# Reading an Acidic Helix and a Strand Edge: An Antibody Against a HicB Family Protein

The surface covered by this binder has two characters. One part is helical and rich in acidic side chains, with a few greasy residues and a tyrosine among them. The other is a strand with phenylalanines on show and backbone groups free to pair, next to a short loop. The target is a HicB family protein from Chloroherpeton thalassium, possibly one domain of it. HicB proteins are best known as the antitoxin halves of toxin–antitoxin pairs.

Target sequence: MIPSLFFNKTYIIMKLIIEKDGEGYLAKIEGHENLFAFAYSEKEAIIELKNVVEMIMDYHLEQINEERIIRNRLISTVEKYAVQV

The binder is an antibody Fv, a heavy-chain and a light-chain variable domain, numbered here sequentially along each chain.

Starting design: VH: QVQLQESGPGLVKPSETLSLTCTVSGGSISSRGAYWGWIRQPPGKGLEWIGSISSSGSTYYNPSLKSRVTISVDTSKNQFSLKMNSMTAADTAVYYCAREYSSPSSGSYYSLKNMIPYWGQGTLVTVSS VL: QSALTQPPSVSGAPGQRVAISCTGSSANIGRYSGVHWYQQLPRTAPKLLIYGASFRPSGVPDRFSGSQSGTSASLVITGLQPEDEADYFCQSYDYSSGVVVFGTGTKVTVL

Folding the sequences together gives this model.
Amino acid sequence: MIPSLFFNKTYIIMKLIIEKDGEGYLAKIEGHENLFAFAYSEKEAIIELKNVVEMIMDYHLEQINEERIIRNRLISTVEKYAVQV
Amino acid sequence: QVQLQESGPGLVKPSETLSLTCTVSGGSISSRGAYWGWIRQPPGKGLEWIGSISSSGSTYYNPSLKSRVTISVDTSKNQFSLKMNSMTAADTAVYYCAREYSSPSSGSYYSLKNMIPYWGQGTLVTVSS
Amino acid sequence: QSALTQPPSVSGAPGQRVAISCTGSSANIGRYSGVHWYQQLPRTAPKLLIYGASFRPSGVPDRFSGSQSGTSASLVITGLQPEDEADYFCQSYDYSSGVVVFGTGTKVTVL
């Protein structure tokens, strides 16, 4: 699984799969079988799956923001050296 | 960037109440989808979930501990707390605070249920006379 | 005791493959709960290693992989390194008791 698919500028088309499972529904993303949600209506299963996707995106964005902060401090340090010449 | 730090006494007498506070920095305790948990680990043993709280005050407790545990949140201080009554030697453990993704409710079913990406460093609490 | 069962220890030489099982039930791993894995280095807090059975957080090497099937999950470490020597815990949610449950833990020893 590659979470980075959510951060490309290119369109990513994710195919939604809805399967009946007993008295309820399993919603999942084709090719990402570990992204799923279950509910007793299709509508609720889809809503919960959207929440799972949002959780991954929020978590991934938090990790990217940490990397941005570290990179900006490194660039600032290098620029200080360059000016002192 | 989210960081958690436990604070409180490291020594508690038997029958007394443990009180721990977790300070959240680098992020808001009111973050969307965030639940704030307490987990403990007796020395040399496994991990035990104590309970969790949402920023709105909804609480979820391990049934084995529920009768003596209270978890609370103070959003103005960006903190949440654990109170555990009637401490015994069996409660000696490292206590961790943590940020959990998603509710520990039995009413929801999904693949990222109770993922715990952020942990405090832990604080040892010894129960000794 | 609502614990997920793990072998107490596994070992391997540097470069080898080790696998850690996590056995649950139809009330947890087998009922639409994810499985998460944590690495705990000596005297440190657990660190999220794998989430949702097989996703790796940023910064976790691809020699760590996970899978889930039925009521069980597995963590595999390939190319074993000395720094992989740690305790490893799986975690799920038990719907019958309403408890976030952890595995019994596995110590990985690098020979």
């Amino acid at each position: 699984m590659i979470p980075s698919l959510f951060f490309n500028k290119t369109y990513i088309i994710m195919k939604l799969i809805i399967e009946k499972d007993g008295e309820g529904y399993l919603a999942k993303i084709e090719g990402h079988e570990n992204l799923f949600a279950f509910a007793y209506s299709e509508k609720e299963a889809i809503i919960e799956l959207k929440n799972v996707v949002e959780m991954i995106m929020d978590y991934h964005l938090e990790q990217i923001n940490e990397e941005r902060i570290i990179r900006n401090r490194l660039i600032s340090t290098v620029e200080k050296y360059a000016v002192q010449v | 960037q989210v960081q958690l730090q436990e604070s409180g006494p490291g020594l508690v007498k038997p029958s007394e109440t443990l009180s721990l506070t977790c300070t959240v920095s680098g992020g808001s305790i009111s973050s969307r989808g965030a639940y704030w948990g307490w987990i403990r680990q007796p020395p040399g043993k496994g991990l035990e979930w104590i309970g969790s709280i949402s920023s709105s005050g909804s609480t979820y407790y391990n049934p084995s501990l529920k009768s003596r545990v209270t978890i609370s949140v103070d959003t103005s201080k960006n903190q949440f707390s654990l109170k555990m009554n009637s401490m015994t030697a069996a409660d000696t453990a490292v206590y961790y605070c943590a940020r959990e993704y998603s509710s520990p409710s039995s009413g929801s079913y999904y693949s990222l249920k109770n993922m715990i990406p952020y942990w405090g460093q832990g604080t040892l609490v010894t129960v000794s006379s | 005791q609502s614990a997920l069962t793990q072998p107490p220890s596994v070992s391997g030489a540097p470069g080898q493959r080790v696998a850690i099982s996590c056995t649950g039930s139809s009330a947890n791993i087998g009922r639409y709960s994810g499985v998460h894995w944590y690495q705990q280095l000596p005297r440190t807090a657990p660190k999220l290693l794998i989430y949702g059975a097989s996703f790796r957080p940023s910064g976790v090497p691809d020699r760590f992989s996970g899978s889930q099937s039925g009521t069980s999950a597995s963590l595999v470490i390939t190319g074993l390194q000395p720094e992989d020597e740690a305790d490893y815990f799986c975690q799920s949610y038990d719907y019958s008791s309403g408890v976030v449950v952890f595995g019994t833990g596995t110590k990985v020893t690098v020979l």

In the starting model, the third heavy-chain loop did most of the work. Heavy-chain Y109 and S111 paired backbone to backbone with target F38 and F36, while heavy-chain Y110 lay against target A37, V52 and M55. Heavy-chain R32 formed salt bridges with target E54 and D58. On the other side, light-chain Y32 hydrogen-bonded to target D21, and light-chain F55 rested on target N34 and L35.

Everything that follows, structures and effects on binding alike, was computed by a structure prediction model rather than measured, and may not reflect real binding. Each trial was compared with the current lead, which at first was the starting design.

Trial 1. The mutation was light-chain S33T, in the first light-chain loop. As a variant of the current lead, it was predicted to be an equally effective binder of the target, so the lead stayed as it was. Neither serine nor threonine held a steady contact with the target. Next door, light-chain R31 gained a salt bridge with target D21, but that brought no predicted advantage. The mutation itself adds only a methyl group.

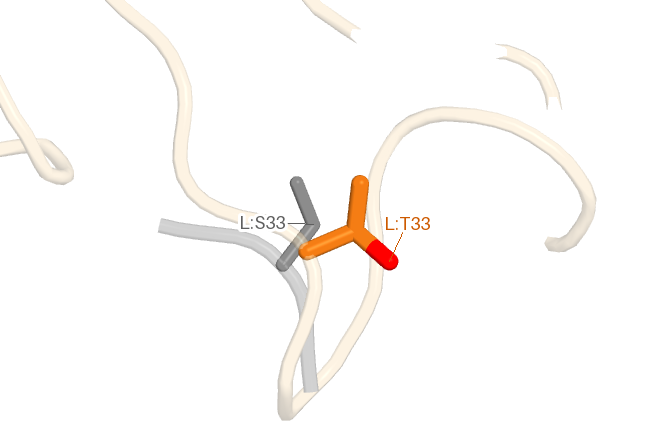
Light-chain S33T, with the old side chain in gray and the new one in orange; target residues would be blue, but none is close enough to be drawn. The close-ups each come from a single predicted structure, whose polar contacts are dashed; the description keeps to bonds found in a majority of the models.

Trial 2. The mutation was heavy-chain Y109R, in the third loop beside the target's strand. In the computed ranking it appeared to be neutral, and the lead was unchanged. Arginine kept both the backbone pairing with target F38 and the packing against that residue. Light-chain R31 picked up a salt bridge with target D21, while light-chain Y32 lost its contacts with target L26 and F36. A plausible inference is that arginine's long side chain can cover F38 much as tyrosine did.

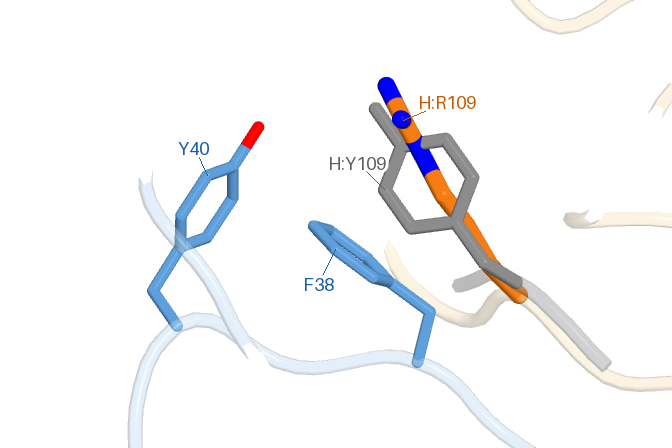
Heavy-chain Y109R beside target F38 and Y40.

Trial 3. The mutation was heavy-chain Y110N, in the middle of the third loop. On this prediction, it would make binding stronger, and it became the current lead. The tyrosine had lain on target A37, V52 and M55. Asparagine kept the first two and added packing and a hydrogen bond with target E48. Heavy-chain S103 also gained a hydrogen bond to E48, and heavy-chain L112 took up contact with M55. The gain may come from placing a small, polar amide beside an acidic side chain.

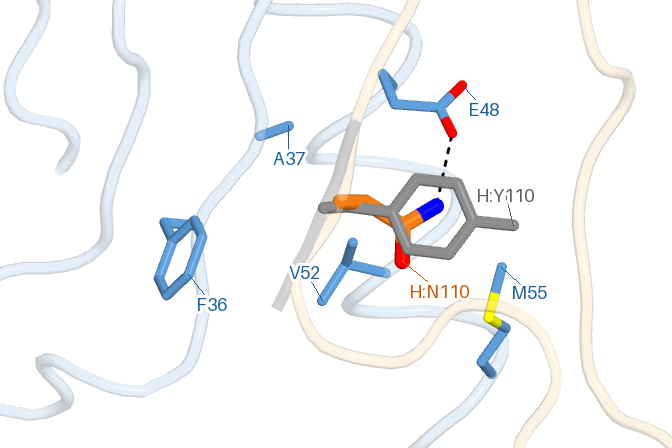
Heavy-chain Y110N with target F36, A37, E48, V52 and M55.

Trial 4. The mutation was light-chain S33T, repeated from trial 1 but now alongside heavy-chain N110. Introduce it here and what you get is a predicted improvement in binding; it joined N110 in the current lead. Position 33 still made only marginal contact with target F36, before and after. Heavy-chain S103 gained packing on target N51, while light-chain F55 lost target I56 and light-chain S58 lost target Q63. These contacts do not explain the gain, and the same mutation had been neutral on the starting design, so its benefit seems to depend on context.

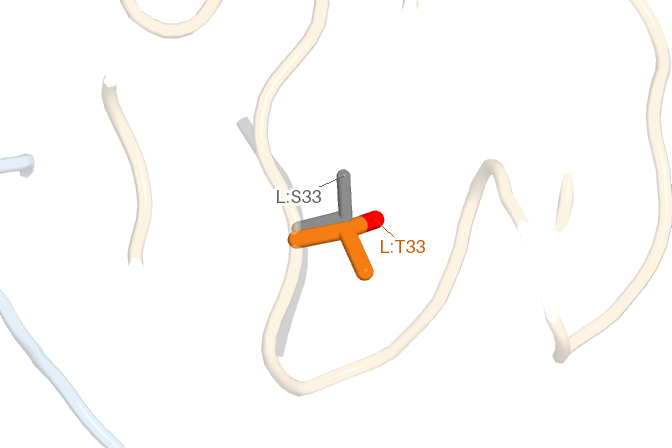
Light-chain S33T on the lead carrying heavy-chain N110; no target residue is close enough to be drawn.

Trial 5. The mutation was heavy-chain G33Y, in the first heavy-chain loop. The variant's predicted affinity probably stays level with the current lead, which was kept. The glycine had touched nothing steadily. The tyrosine hydrogen-bonded to target N51 and E54 and packed on both, as well as on target M55. Elsewhere, heavy-chain Y101 lost target D58 and heavy-chain L112 lost target L35. Those losses may have offset the new contacts, and a longer contact list did not mean a better prediction.

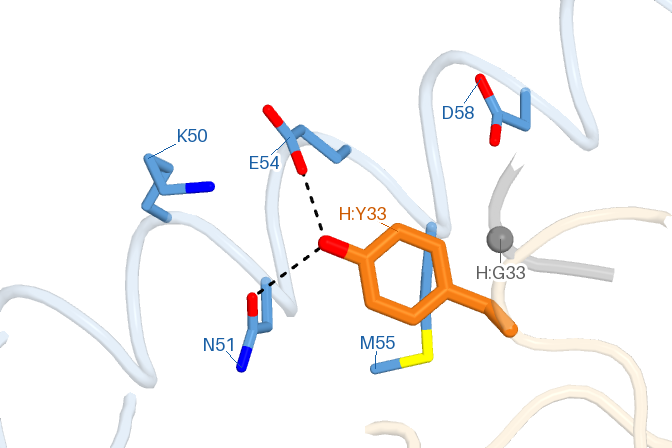
Heavy-chain G33Y with target K50, N51, E54, M55 and D58.

Trial 6. The mutation was heavy-chain P117D, near the end of the third loop. As a variant of the current lead, it was predicted to be a much weaker binder of the target, and it was dropped. Aspartate still touched target Y59, as proline had. Around it, though, heavy-chain Y101 lost target D58 and Y59, and heavy-chain S103 lost its hydrogen bond to target E48. One inference is that a charged side chain suits the aromatic surface of Y59 less well than proline's nonpolar ring.

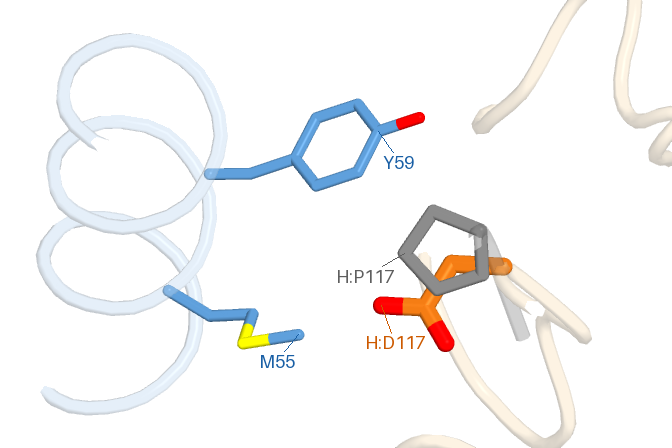
Heavy-chain P117D with target M55 and Y59.

Trial 7. The mutation was heavy-chain K113L, also in the third loop. In the computed ranking it appeared to compromise binding, and the lead stood. Neither lysine nor leucine made a steady contact with the target, so any effect must be indirect. Heavy-chain Y101 lost target D58, and heavy-chain S103 lost both its hydrogen bond to target E48 and its packing on target N51. Heavy-chain S102 gained target M55. The contacts show a rearranged loop, but not why leucine would cause it.

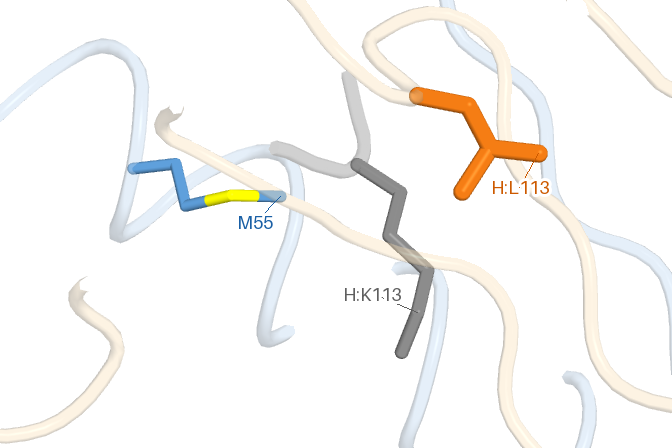
Heavy-chain K113L with target M55.

Trial 8. The mutation was heavy-chain S108N, at the edge of the third loop nearest target E48. On this prediction, it would make binding no different, so the lead did not change. Serine had packed on E48. Asparagine kept that contact, added target A39 and formed a hydrogen bond to target E44. Heavy-chain N110 meanwhile let go of target A37. A polar amide is compatible with this acidic stretch, but the additional hydrogen bond earned no predicted advantage.

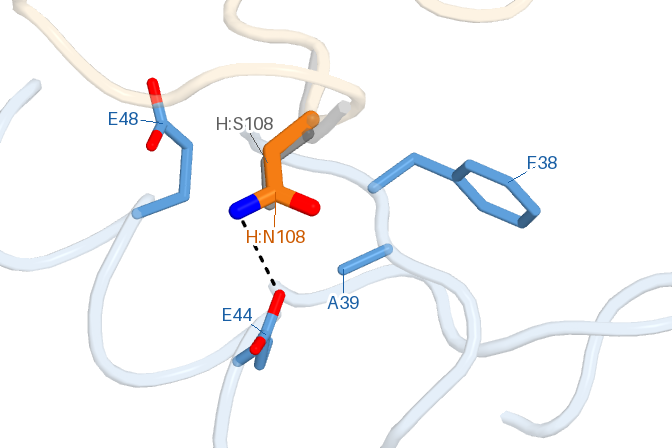
Heavy-chain S108N with target F38, A39, E44 and E48.

Trial 9. The mutation was light-chain Y51R, a framework position facing the helical part of the target. Introduce it and what you get is a predicted decline in binding; the tyrosine stayed. Y51 had packed on target I56 and Y59 and hydrogen-bonded to target H60. Arginine kept only I56. Light-chain F55 also lost target L35. The likely reason is that arginine lacks the aromatic ring that had been resting on Y59.

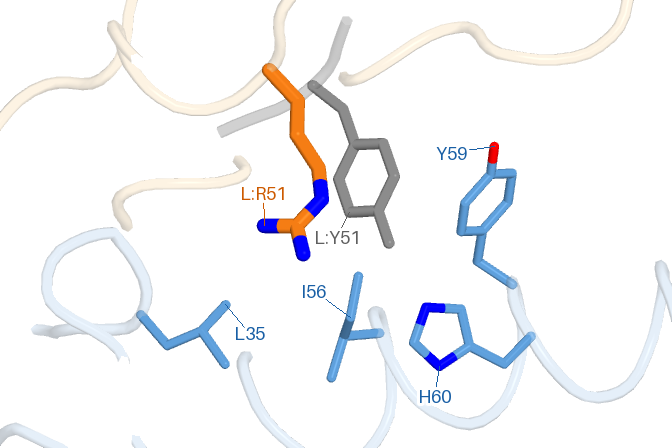
Light-chain Y51R with target L35, I56, Y59 and H60.

Trial 10. The mutation was light-chain F55L, in the second light-chain loop. The variant's predicted affinity probably rises above the current lead, and it became the new one, alongside heavy-chain N110 and light-chain T33. Phenylalanine had covered target N34 and L35; leucine kept only N34. Heavy-chain N110 moved from target A37 to target M55, and heavy-chain Y118 lost a hydrogen bond to target Q63. The contact list therefore got no richer, and it does not explain the gain. It shows only that the full aromatic ring was not needed here.

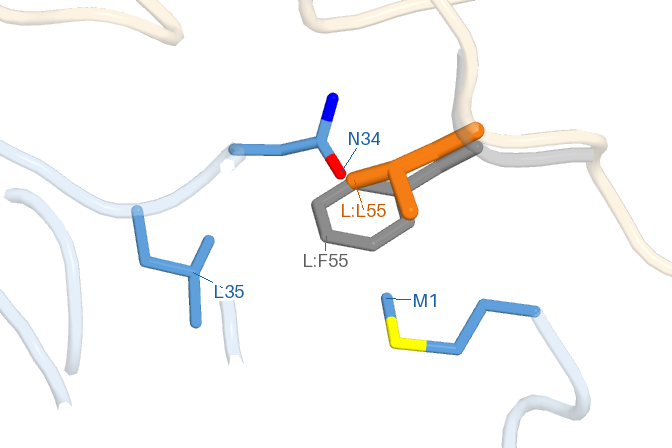
Light-chain F55L with target M1, N34 and L35.

Trial 11. The mutation was heavy-chain N110Y, which put back the starting residue at this position. As a variant of the current lead, it was predicted to be a much weaker binder of the target, so N110 stayed. Tyrosine kept the hydrogen bond to target E48 and the packing on E48 and V52, but lost target M55. Heavy-chain S103 lost both target E48 and N51, and heavy-chain Y101 lost target D58. Since the hydrogen bond survived, the tyrosine's bulk is the likelier problem.

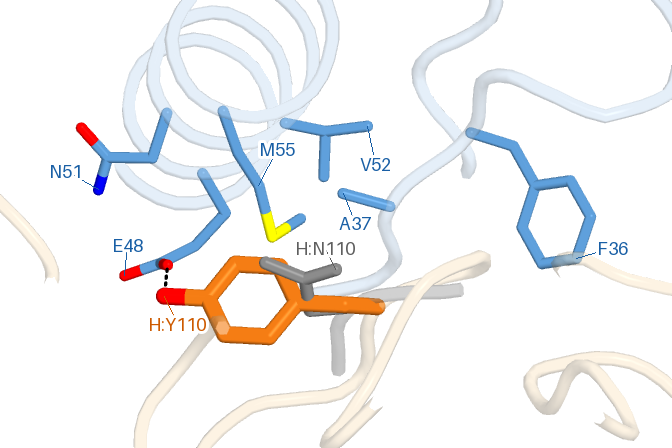
Heavy-chain N110Y with target F36, A37, E48, N51, V52 and M55.

Trial 12. The mutation was heavy-chain S111M, where the third loop runs beside the target's strand. In the computed ranking it appeared to compromise binding, and the serine was kept. The S111 side chain had hydrogen-bonded to the backbone of target N34 and F36, and its own backbone had paired with F36. Methionine kept only packing on F36. Heavy-chain L112 also lost target L35 and V52. The likely reason is that methionine brings bulk and grease where serine had offered a small hydroxyl.

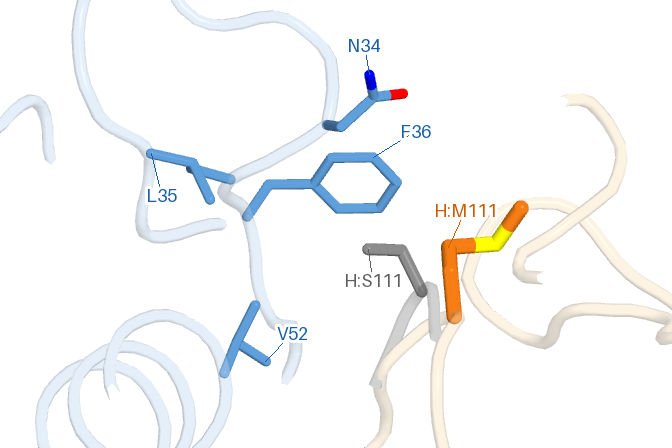
Heavy-chain S111M with target N34, L35, F36 and V52.

Trial 13. The mutation was heavy-chain Y109D, at the position tried as arginine in trial 2. On this prediction, it would make binding much weaker, and the lead was unchanged. The backbone pairing with target F38 survived, but the side chain's packing on F38 did not. Heavy-chain S103 lost target E48 and N51 as well. Aspartate is short and charged, so it probably leaves F38 uncovered, whereas both tyrosine and arginine had reached it.

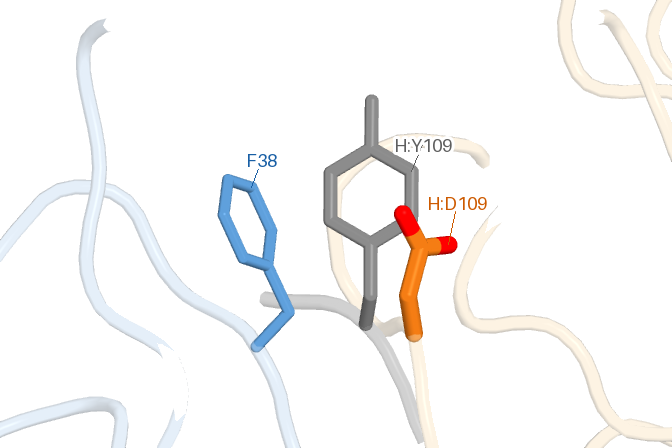
Heavy-chain Y109D with target F38.

Trial 14. The mutation was heavy-chain P117K, at the position tried as aspartate in trial 6. Introduce it and what you get is a large predicted decline in binding, so proline stayed. Lysine still packed on target Y59. Heavy-chain Y101 lost target D58, heavy-chain S103 lost target N51, and heavy-chain N110 swapped target M55 for A37. With both a negative and a positive charge doing badly, the sign of the charge seems to matter less than the loss of a compact, nonpolar residue.

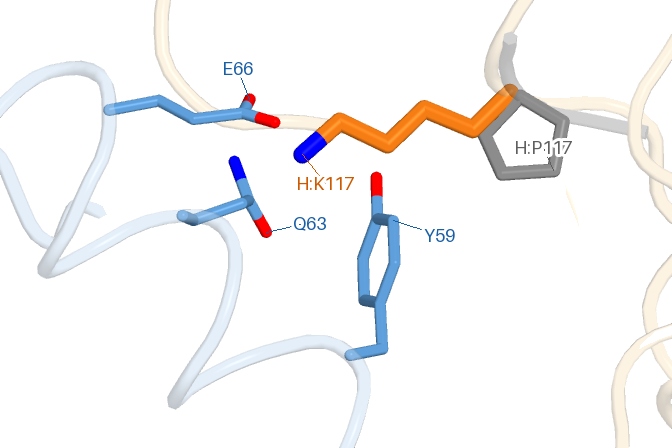
Heavy-chain P117K with target Y59, Q63 and E66.

Trial 15. The mutation was heavy-chain N110V. The variant's predicted affinity probably sinks far below the current lead, which kept its asparagine. Valine still packed on target E48 and V52, but the hydrogen bond to E48 and the contact with target M55 were gone. Heavy-chain S108 formed a hydrogen bond to E48, while heavy-chain S103 lost its own. Valine is compact, as asparagine is, so the missing polar group is the likely fault.

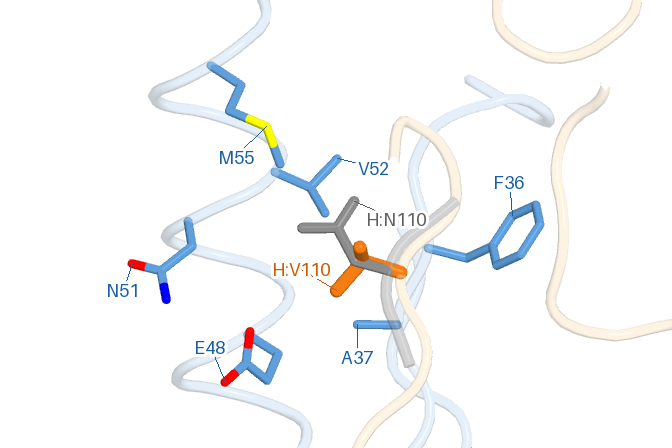
Heavy-chain N110V with target F36, A37, E48, N51, V52 and M55.

Trial 16. The mutation was heavy-chain S54D, in the second heavy-chain loop. As a variant of the current lead, it was predicted to be an equally effective binder of the target, and the lead was retained. Neither serine nor aspartate made a steady contact with the target. Heavy-chain R32 lost its salt bridge with target D58, yet the prediction hardly moved. The contacts do not show what made up for that loss.

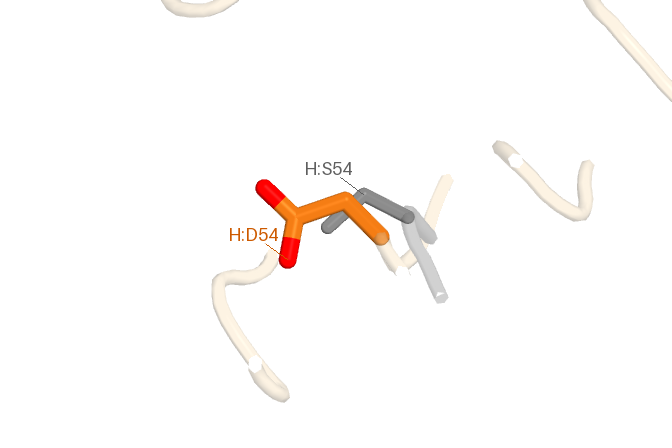
Heavy-chain S54D; no target residue is close enough to be drawn.

Trial 17. The mutation was light-chain Y32E, in the first light-chain loop. In the computed ranking it appeared to compromise binding severely, and the tyrosine was kept. Y32 had hydrogen-bonded to target D21 and packed on D21, L26 and F38. Glutamate touched target F36 instead and set a negative charge close to D21, also negative. Heavy-chain S103 lost target E48 and N51 too. Repulsion between like charges is the simplest inference.

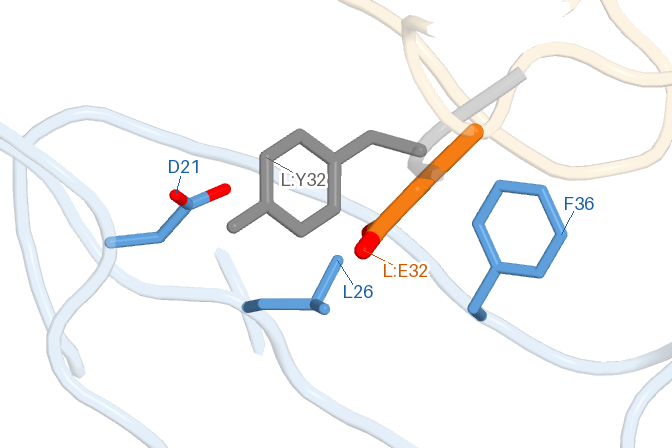
Light-chain Y32E with target D21, L26 and F36, the old binder laid onto the new pose.

Trial 18. The mutation was heavy-chain Y101H, in the third loop over the target's helix. On this prediction, it would make binding weaker, so the lead kept its tyrosine. Y101 had packed on target M55, D58 and Y59; histidine held only Y59. Heavy-chain S102 picked up M55, but heavy-chain S103 lost target E48 and N51, and heavy-chain S108 lost E48. The likely reason is that histidine's smaller, more polar ring covers less of this surface.

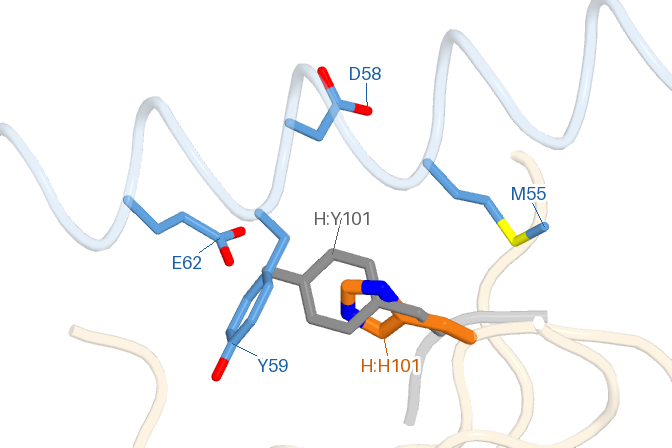
Heavy-chain Y101H with target M55, D58, Y59 and E62.

The best design overall was therefore the lead set in trial 10: the starting antibody with heavy-chain Y110N, light-chain S33T and light-chain F55L. It was predicted to bind far better than the start, though whether it really binds is unknown.

Final design: VH: QVQLQESGPGLVKPSETLSLTCTVSGGSISSRGAYWGWIRQPPGKGLEWIGSISSSGSTYYNPSLKSRVTISVDTSKNQFSLKMNSMTAADTAVYYCAREYSSPSSGSYNSLKNMIPYWGQGTLVTVSS VL: QSALTQPPSVSGAPGQRVAISCTGSSANIGRYTGVHWYQQLPRTAPKLLIYGASLRPSGVPDRFSGSQSGTSASLVITGLQPEDEADYFCQSYDYSSGVVVFGTGTKVTVL

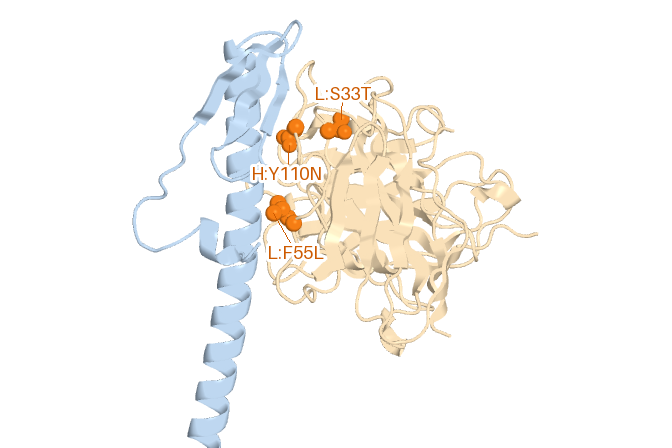
The whole final complex, target in pale blue and binder in pale orange, with the side chains that differ from the start as orange spheres.

What does this target want from a binder? The predictions favor a third heavy-chain loop that meets the acidic helix with small, polar groups. At heavy-chain 110, beside target E48, asparagine outranked both bulky tyrosine and nonpolar valine. At heavy-chain 111, a small serine that can hydrogen-bond to the strand's backbone was favored over methionine. Heavy-chain 109 needs a side chain long enough to cover target F38: tyrosine and arginine ranked alike on the starting design, while aspartate did badly on a later lead.

Around target Y59, the predictions favor nonpolar or aromatic residues: proline at heavy-chain 117, and tyrosine at heavy-chain 101 and light-chain 51. Charge of either sign at 117 is best avoided. Near target D21, light-chain 32 should stay tyrosine rather than become an acid. At light-chain 55, leucine was preferred to phenylalanine, though the contacts do not say why.

Some advice carries more doubt. Light-chain S33T helped only once heavy-chain N110 was present, and heavy-chain K113 seems worth keeping although it touches nothing steadily. Heavy-chain G33Y and S108N added contacts without any predicted gain, so new contacts are worth having only if the existing ones hold. Heavy-chain S103 is a useful sign of that: its contacts with target E48 and N51 were weakened or lost in many of the variants that ranked lower, although it was never mutated itself.